Mutating a minibinder against a Bacteroides DUF4248 protein

The target is a DUF4248 domain-containing protein from Bacteroides, and the sequence used may be just one domain of it.

Target sequence: MIKVEKEVSNDYIIKGFKHFTQLATEYFQGHPDCNAARKRMRDTIDANLQLKAELTAASYTEHTTLLSPKMQQIIWAHWGPPIISLSENHANESDNKRV

Starting minibinder, 93 residues: PSKFEIMYMLARELIRKASIFLDNLLAKNDLSESQKKELIELANSFPNQLKNIGEDDKEEYEKMTVKEIKQDFKNLEKAAKSDFTEEVKELKQ

Modelled complex:
């Protein structure tokens, strides 16, 4: 099954292209501003040669501002899904469960 | 032209190029209507994000030279074409 959206706060879904800064703030939430989170994410990628090599093969560079789904999948394979601010889990009452 | 105007022009050009590439993929591949819908949905995420690129990433682009910005858009084009092609492969499995 391909990348079909399912917007549940507890389920991370890669849906299309995503701004690097947005993903950086999701992974590195303790930083005071977007520039700090962005720098932290780039530095963390640079410190992991395997991750950087995989991203580079997908056309990532130190200036990349928009991440393809492939780049996001590569990052997720190395770091797991980002930890985002939790919202209420009210959607669990839905008959269409995550599976 | 200002740096922001250059970014806007590059984004519009990239949206046009991506649309042409998508049309070629659809013409080359015998996809079902359901498969076409999924590819188009992925492809539409690209121009939607590009329309906001000057607003969402202004601070980052203000730090870059025009040469670096042009290179970033070239890399985005490569990434988009690669991802659209991979999606076709996944849909046809």

The target site includes loop residues Phe17, His19 and His63 through Leu66, along with helical residues such as Thr21, Arg38, Arg42, Pro69 and Lys70. All structures and binding effects here are computed predictions, not measurements. Each variant is compared with the working design, the best so far.

The first variant carries p.Glu38Gly in binder helix 2. The starting design has no reliable placement on the target, so the glutamate's contacts are unknown. The variant is expected to bind about as well as the start and is not kept. Gly38 makes no consistent contact with the target.

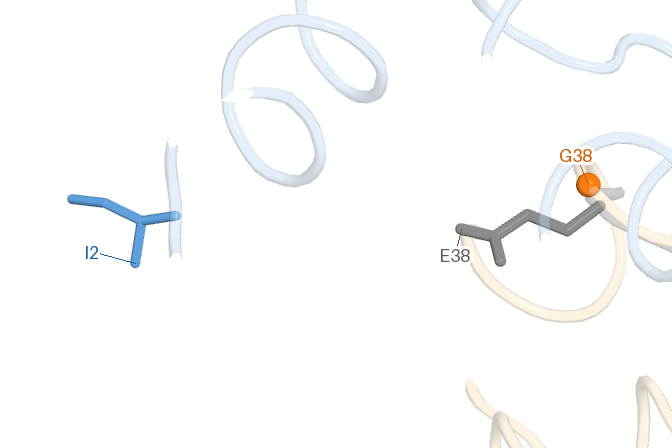
The p.Glu38Gly mutation with target Ile2, showing the old side chain in gray, the new residue in orange and the target in blue. Throughout, dashed lines are the polar contacts of just the one model drawn; the discussion ignores those that don't recur across predictions.

In helix 3, p.Glu68Phe replaces another glutamate whose partners cannot be assigned. A weaker binder is expected, and the start remains the working design. The variant's placement is also uncertain, so contacts offer no explanation.

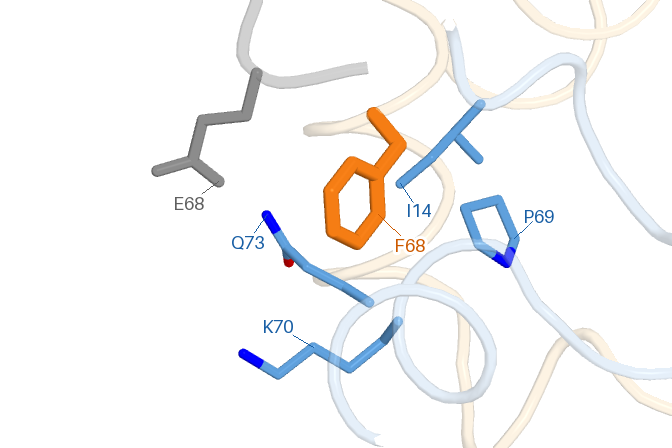
The p.Glu68Phe mutation, with the old binder laid onto the new pose, and target Ile14, Pro69, Lys70 and Gln73.

The mutation p.Asp57Glu lengthens an acidic side chain in helix 2, again with no known contacts beforehand. This variant is expected to be a much stronger binder and becomes the working design. It has a well-defined pose, with Glu57 against target His19 and Thr21. The charge is unchanged, so the extra methylene probably supplies the reach needed to settle against this polar patch.

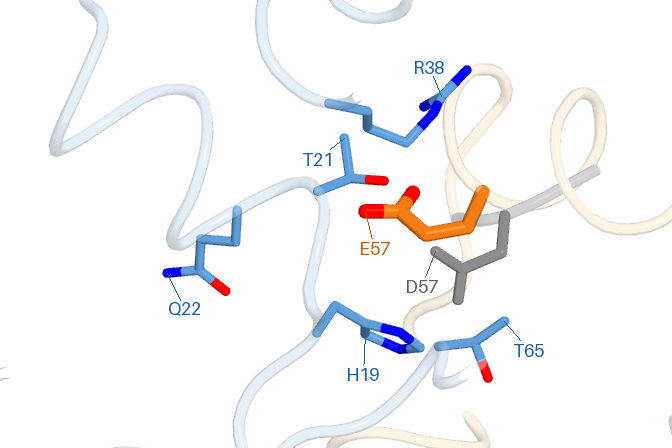
The p.Asp57Glu mutation with target His19, Thr21, Gln22, Arg38 and Thr65.

Next, p.Ala79Asn alters a helix 3 alanine that only grazes target Ala58, Ser59, Ser68 and Met71. A much weaker binder is expected, so alanine stays. The binder can no longer be placed reliably, perhaps because a larger, polar side chain does not fit where the helix passes close to the target.

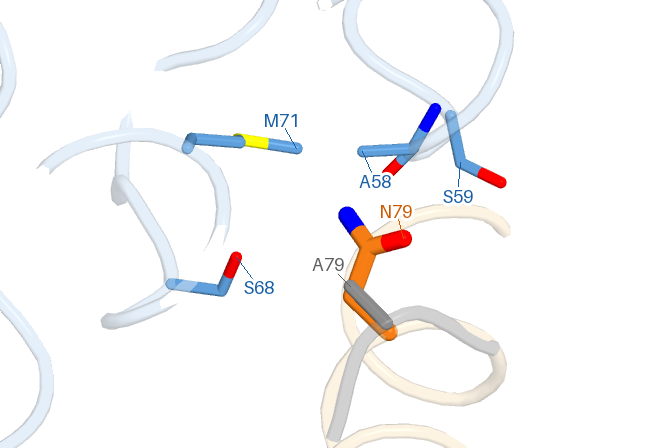
The p.Ala79Asn mutation with target Ala58, Ser59, Ser68 and Met71.

With p.Glu60Asp, the change falls on a helix 2 glutamate that hydrogen-bonds to target Thr21, rests against Arg38 and Thr65, and forms a salt bridge with Arg42. Predicted binding is essentially unchanged, and glutamate is retained. Asp60 gives up the other contacts but still lies against target Arg38, now with a salt bridge. An acid paired with either arginine may be enough here.

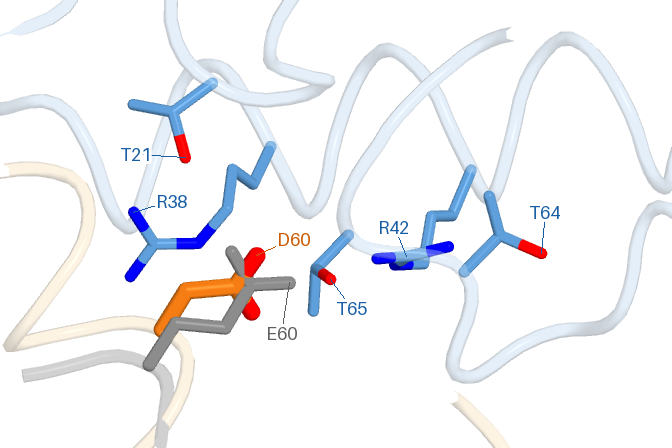
The p.Glu60Asp mutation with target Thr21, Arg38, Arg42, Thr64 and Thr65.

The variant p.Glu57Leu/p.Met64Asn changes both the glutamate beside target His19 and Thr21 and a loop methionine that touches target Thr65. It is expected to be a much weaker binder, and neither mutation is kept. No dependable pose remains. Leucine cannot hydrogen-bond through its side chain, and asparagine offers less nonpolar surface than methionine, so either or both could be responsible.

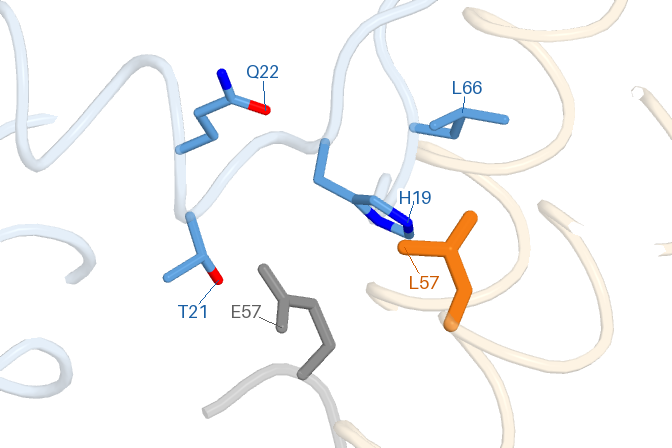
The p.Glu57Leu mutation, with the variant laid onto the earlier pose, and target His19, Thr21, Gln22 and Leu66.

In helix 2, p.Tyr61Ser replaces a tyrosine that leans on target Thr65 and hydrogen-bonds to it. The prediction is for a much weaker binder, and the variant is dropped. Ser61 has no lasting target contact. Binder Glu57 picks up target Thr65 but leaves His19, while binder Asp56 loses target Cys34 and Arg38. Serine is probably too short to fill the space the ring occupied.

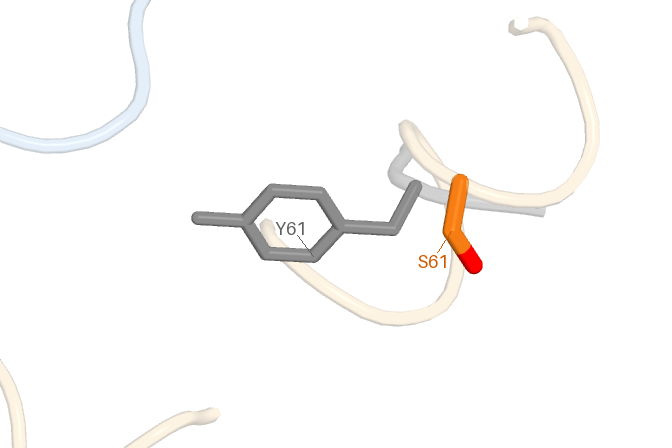
The p.Tyr61Ser mutation, with the old binder laid onto the new pose and no target residue near enough to draw.

The mutation p.Glu68Asn returns to a glutamate that, in the working design, sits against target His63. This variant is expected to be a much weaker binder and is set aside. Its pose is unresolved. Since phenylalanine also fares poorly here, the position may need glutamate's charge, its flexible reach, or both.

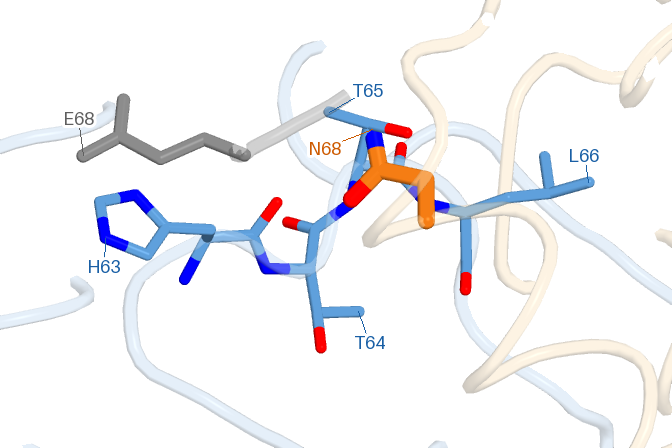
The p.Glu68Asn mutation, with the variant laid onto the earlier pose, and target His63, Thr64, Thr65 and Leu66.

With p.Tyr61Phe, the tyrosine that touches and hydrogen-bonds to target Thr65 loses only its hydroxyl. A stronger binder is expected, and Phe61 joins Glu57 in the working design. The ring still meets Thr65, as binder Ile53 now does. Binder Asp56 trades target Cys34 and Arg38 for packing and a hydrogen bond with His19, and binder Glu60 loses its hydrogen bond to target Thr21. Taken with the serine variant, this suggests that the ring is the useful part and that the hydroxyl holds the helix in a less favorable position.

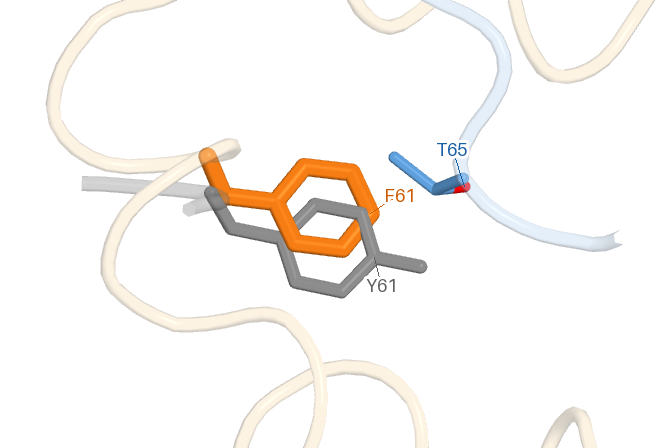
The p.Tyr61Phe mutation with target Thr65.

Toward the end of helix 3, p.Glu87Leu replaces a residue with no persistent target contact. The variant is expected to be a weaker binder and is not adopted. Leu87 finds no partner either, although binder Leu42 gains contact with target Phe17. The contacts do not explain the decline.

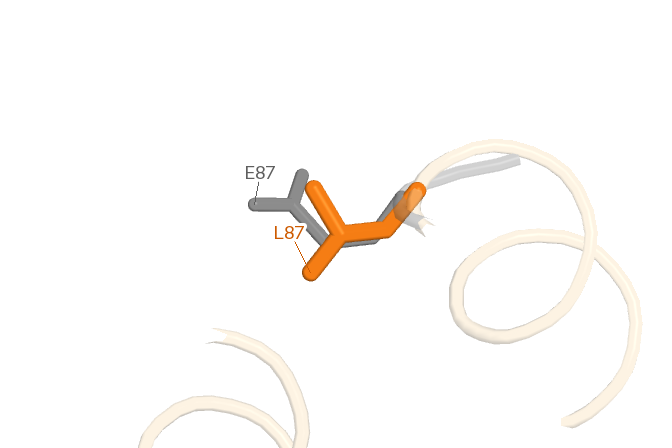
The p.Glu87Leu mutation, with no target residue near enough to draw.

The mutation p.Asp83Ile acts on a helix 3 aspartate that lies against target Pro69 and hydrogen-bonds to the backbone of Lys70. A much weaker binder is predicted, so aspartate stays. The variant has no trustworthy pose. A short carboxylate is well suited to accepting a backbone hydrogen bond near the start of a helix, and isoleucine likely removes that anchor.

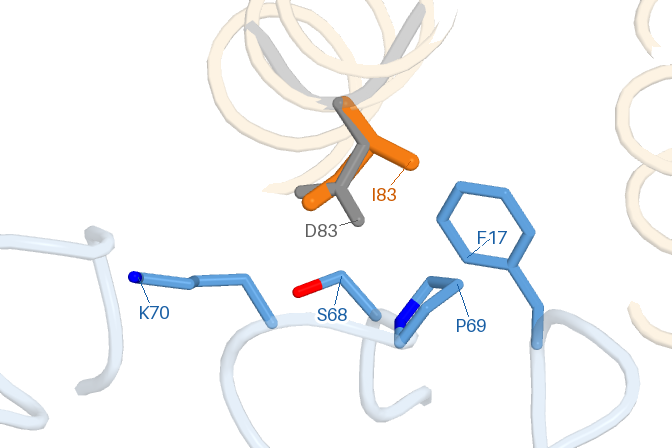
The p.Asp83Ile mutation, with the variant laid onto the earlier pose, and target Phe17, Ser68, Pro69 and Lys70.

Two helix 2 residues change in p.Gln49Ala/p.Asp56Glu. Gln49 touches target Phe17, His19 and Leu66, with side-chain and backbone hydrogen bonding to His19, while Asp56 also touches and hydrogen-bonds to His19. The pair is expected to give a stronger binder, and both mutations enter the working design. Ala49 keeps Phe17, Leu66 and the backbone bond, and Glu56 rests against His19. Binder Asn52 now hydrogen-bonds to that histidine, binder Ile53 packs against it, and binder Glu57 reaches target Phe20, though binder Glu59 loses its hydrogen bond to target Asn35. The helix may fit better around His19, but neither mutation can be credited alone.

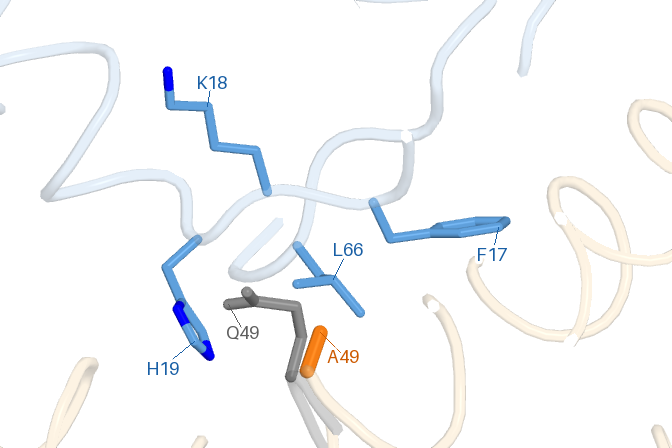
The p.Gln49Ala mutation with target Phe17, Lys18, His19 and Leu66.

In p.Glu87Gly, the glutamate being replaced still has no regular partner on the target. Expected binding stays about level, and the working design is unchanged. Gly87 also stays out of the interface. The glutamate side chain thus seems dispensable, and the earlier decline probably reflects something particular to leucine.

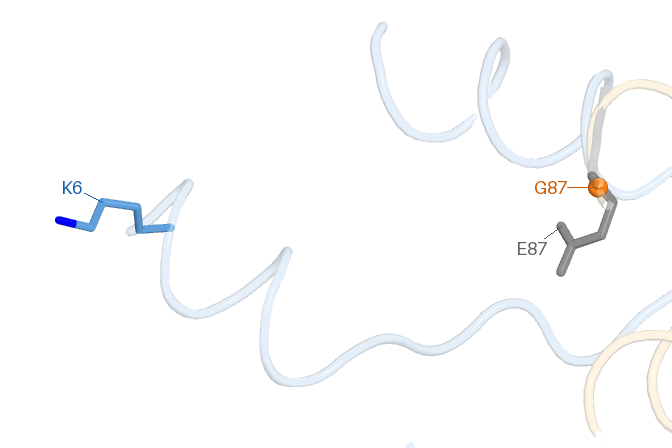
The p.Glu87Gly mutation with target Lys6.

The mutation p.Ala80Leu enlarges a helix 3 residue in contact with target Phe17. The variant is expected to be neither a stronger nor a weaker binder, so alanine is retained. Leu80 also meets Phe17, while binder Leu50 loses contact with target Leu66. There appears to be room for extra bulk, but no net reward.

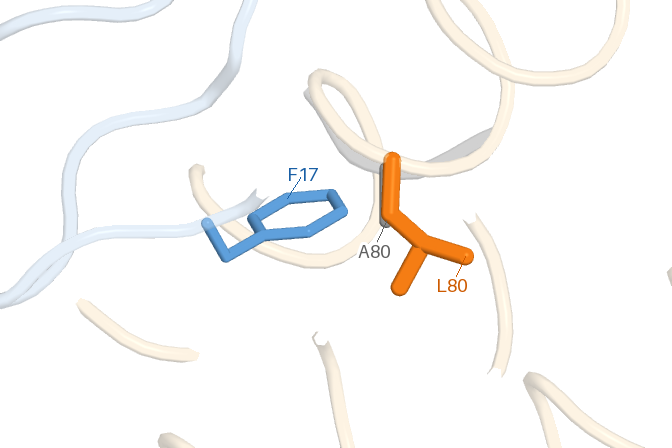
The p.Ala80Leu mutation with target Phe17.

With p.Phe61Tyr, the hydroxyl returns to the ring lying on target Thr65. This is expected to be a much weaker binder, and Phe61 stays. Tyr61 keeps the packing and regains the hydrogen bond. However, binder Ile53 and Glu56 leave target His19, Glu56 moves to target Cys34 and Arg38, and binder Asn52 bonds to His19 through its backbone instead of its side chain. As before, tyrosine goes with position 56 lying away from His19, suggesting that its hydrogen bond comes at the cost of a better fit nearby.

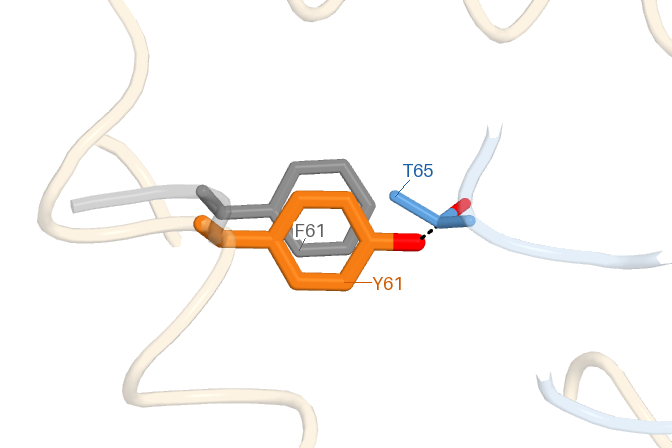
The p.Phe61Tyr mutation with target Thr65.

In helix 3, p.Phe84Ile replaces a ring that meets target Phe17. A weaker binder is expected, and the mutation is left behind. Ile84 makes no sustained target contact, and binder Asn52, Ile53 and Glu56 rearrange as they do in the preceding variant. The shorter, branched side chain probably cannot reach the target's ring.

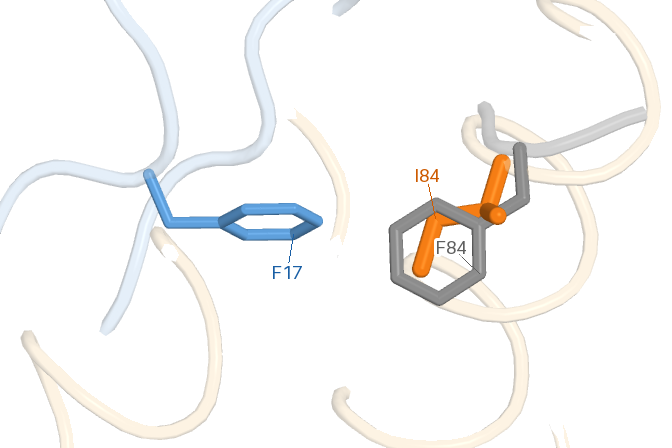
The p.Phe84Ile mutation with target Phe17.

The mutation p.Glu60Arg reverses the charge of a residue that now lies against target Arg38 and forms salt bridges with Arg38 and Arg42. The result is expected to be a much weaker binder and is discarded. Arg60 touches target Arg38 and Thr65 and hydrogen-bonds to the backbone of Glu62 and Thr64, but it sits near the positive Arg42. Among other shifts, binder Glu57 loses target Phe20, and binder Glu59 trades packing against target Arg38 for a hydrogen bond to Asn35. Repulsion and the lost salt bridges likely outweigh the new bonds, consistent with aspartate being tolerated here.

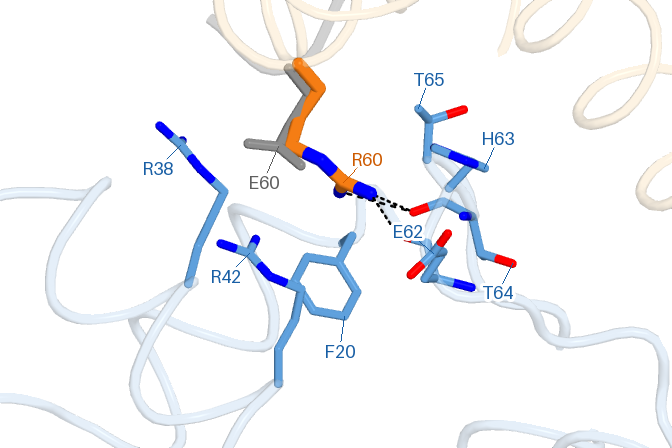
The p.Glu60Arg mutation with target Phe20, Arg38, Arg42, Glu62, His63, Thr64 and Thr65.

The variant p.Leu76Met changes a helix 3 leucine that touches target Phe17 and Leu66. It is expected to be a stronger binder and becomes the working design. Met76 contacts only Leu66, and binder Leu50 loses its own contact with that residue. Flexible, unbranched methionine may fit this surface more comfortably, but the contacts alone do not account for the gain.

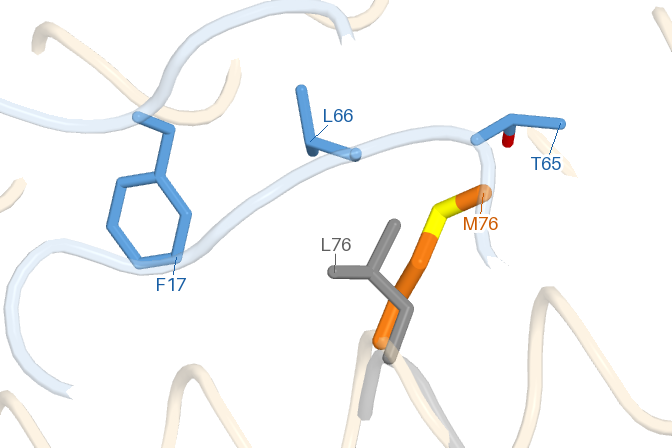
The p.Leu76Met mutation with target Phe17, Thr65 and Leu66.

The best design overall carries p.Gln49Ala/p.Asp56Glu/p.Asp57Glu/p.Tyr61Phe/p.Leu76Met. It is expected to be a much stronger binder than the start, with a confidently modelled interface built mainly from helices 2 and 3.

Final sequence: PSKFEIMYMLARELIRKASIFLDNLLAKNDLSESQKKELIELANSFPNALKNIGEEEKEEFEKMTVKEIKQDFKNMEKAAKSDFTEEVKELKQ

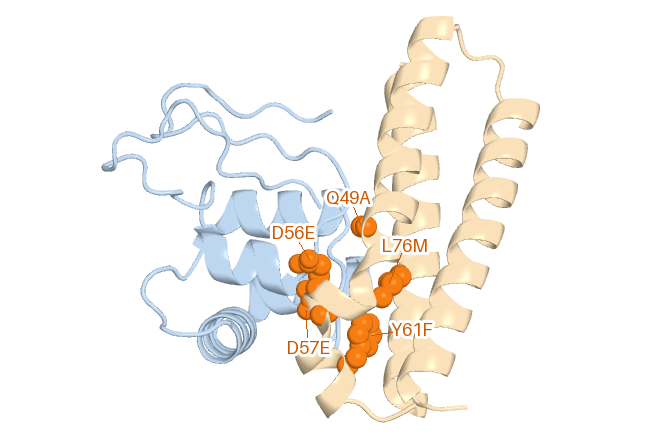
The final complex, with the target in pale blue, the binder in pale orange and side chains that differ from the start as orange spheres.

Along binder helix 2, the predictions favor glutamate at 57, which in the final model touches target His19 and Thr65 and hydrogen-bonds to Thr21 and the backbone of Phe20 and Thr21. They favor an acid at 60, facing target Arg38 and Arg42, and phenylalanine at 61, against target Thr65. Binder Ala49 and Glu56 are favored as a pair, joining Asn52 and Ile53 around target His19.

Along helix 3, the predictions favor nonpolar cover for the target's hydrophobic loop residues, with methionine at 76 on Leu66 and phenylalanine at 84 on Phe17. Alanine or leucine serves at 80. The preferred polar anchors are glutamate at 68 for target His63 and aspartate at 83 for the backbone of target Lys70, with a small alanine at 79 between them. The predictions argue against a positive charge at 60, a shortened acid at 57, serine or tyrosine at 61, asparagine at 79, isoleucine at 84, leucine at 87, and giving up the acids at 68 and 83. On this target, they favor matching reach, shape and charge over simply adding hydrogen bonds.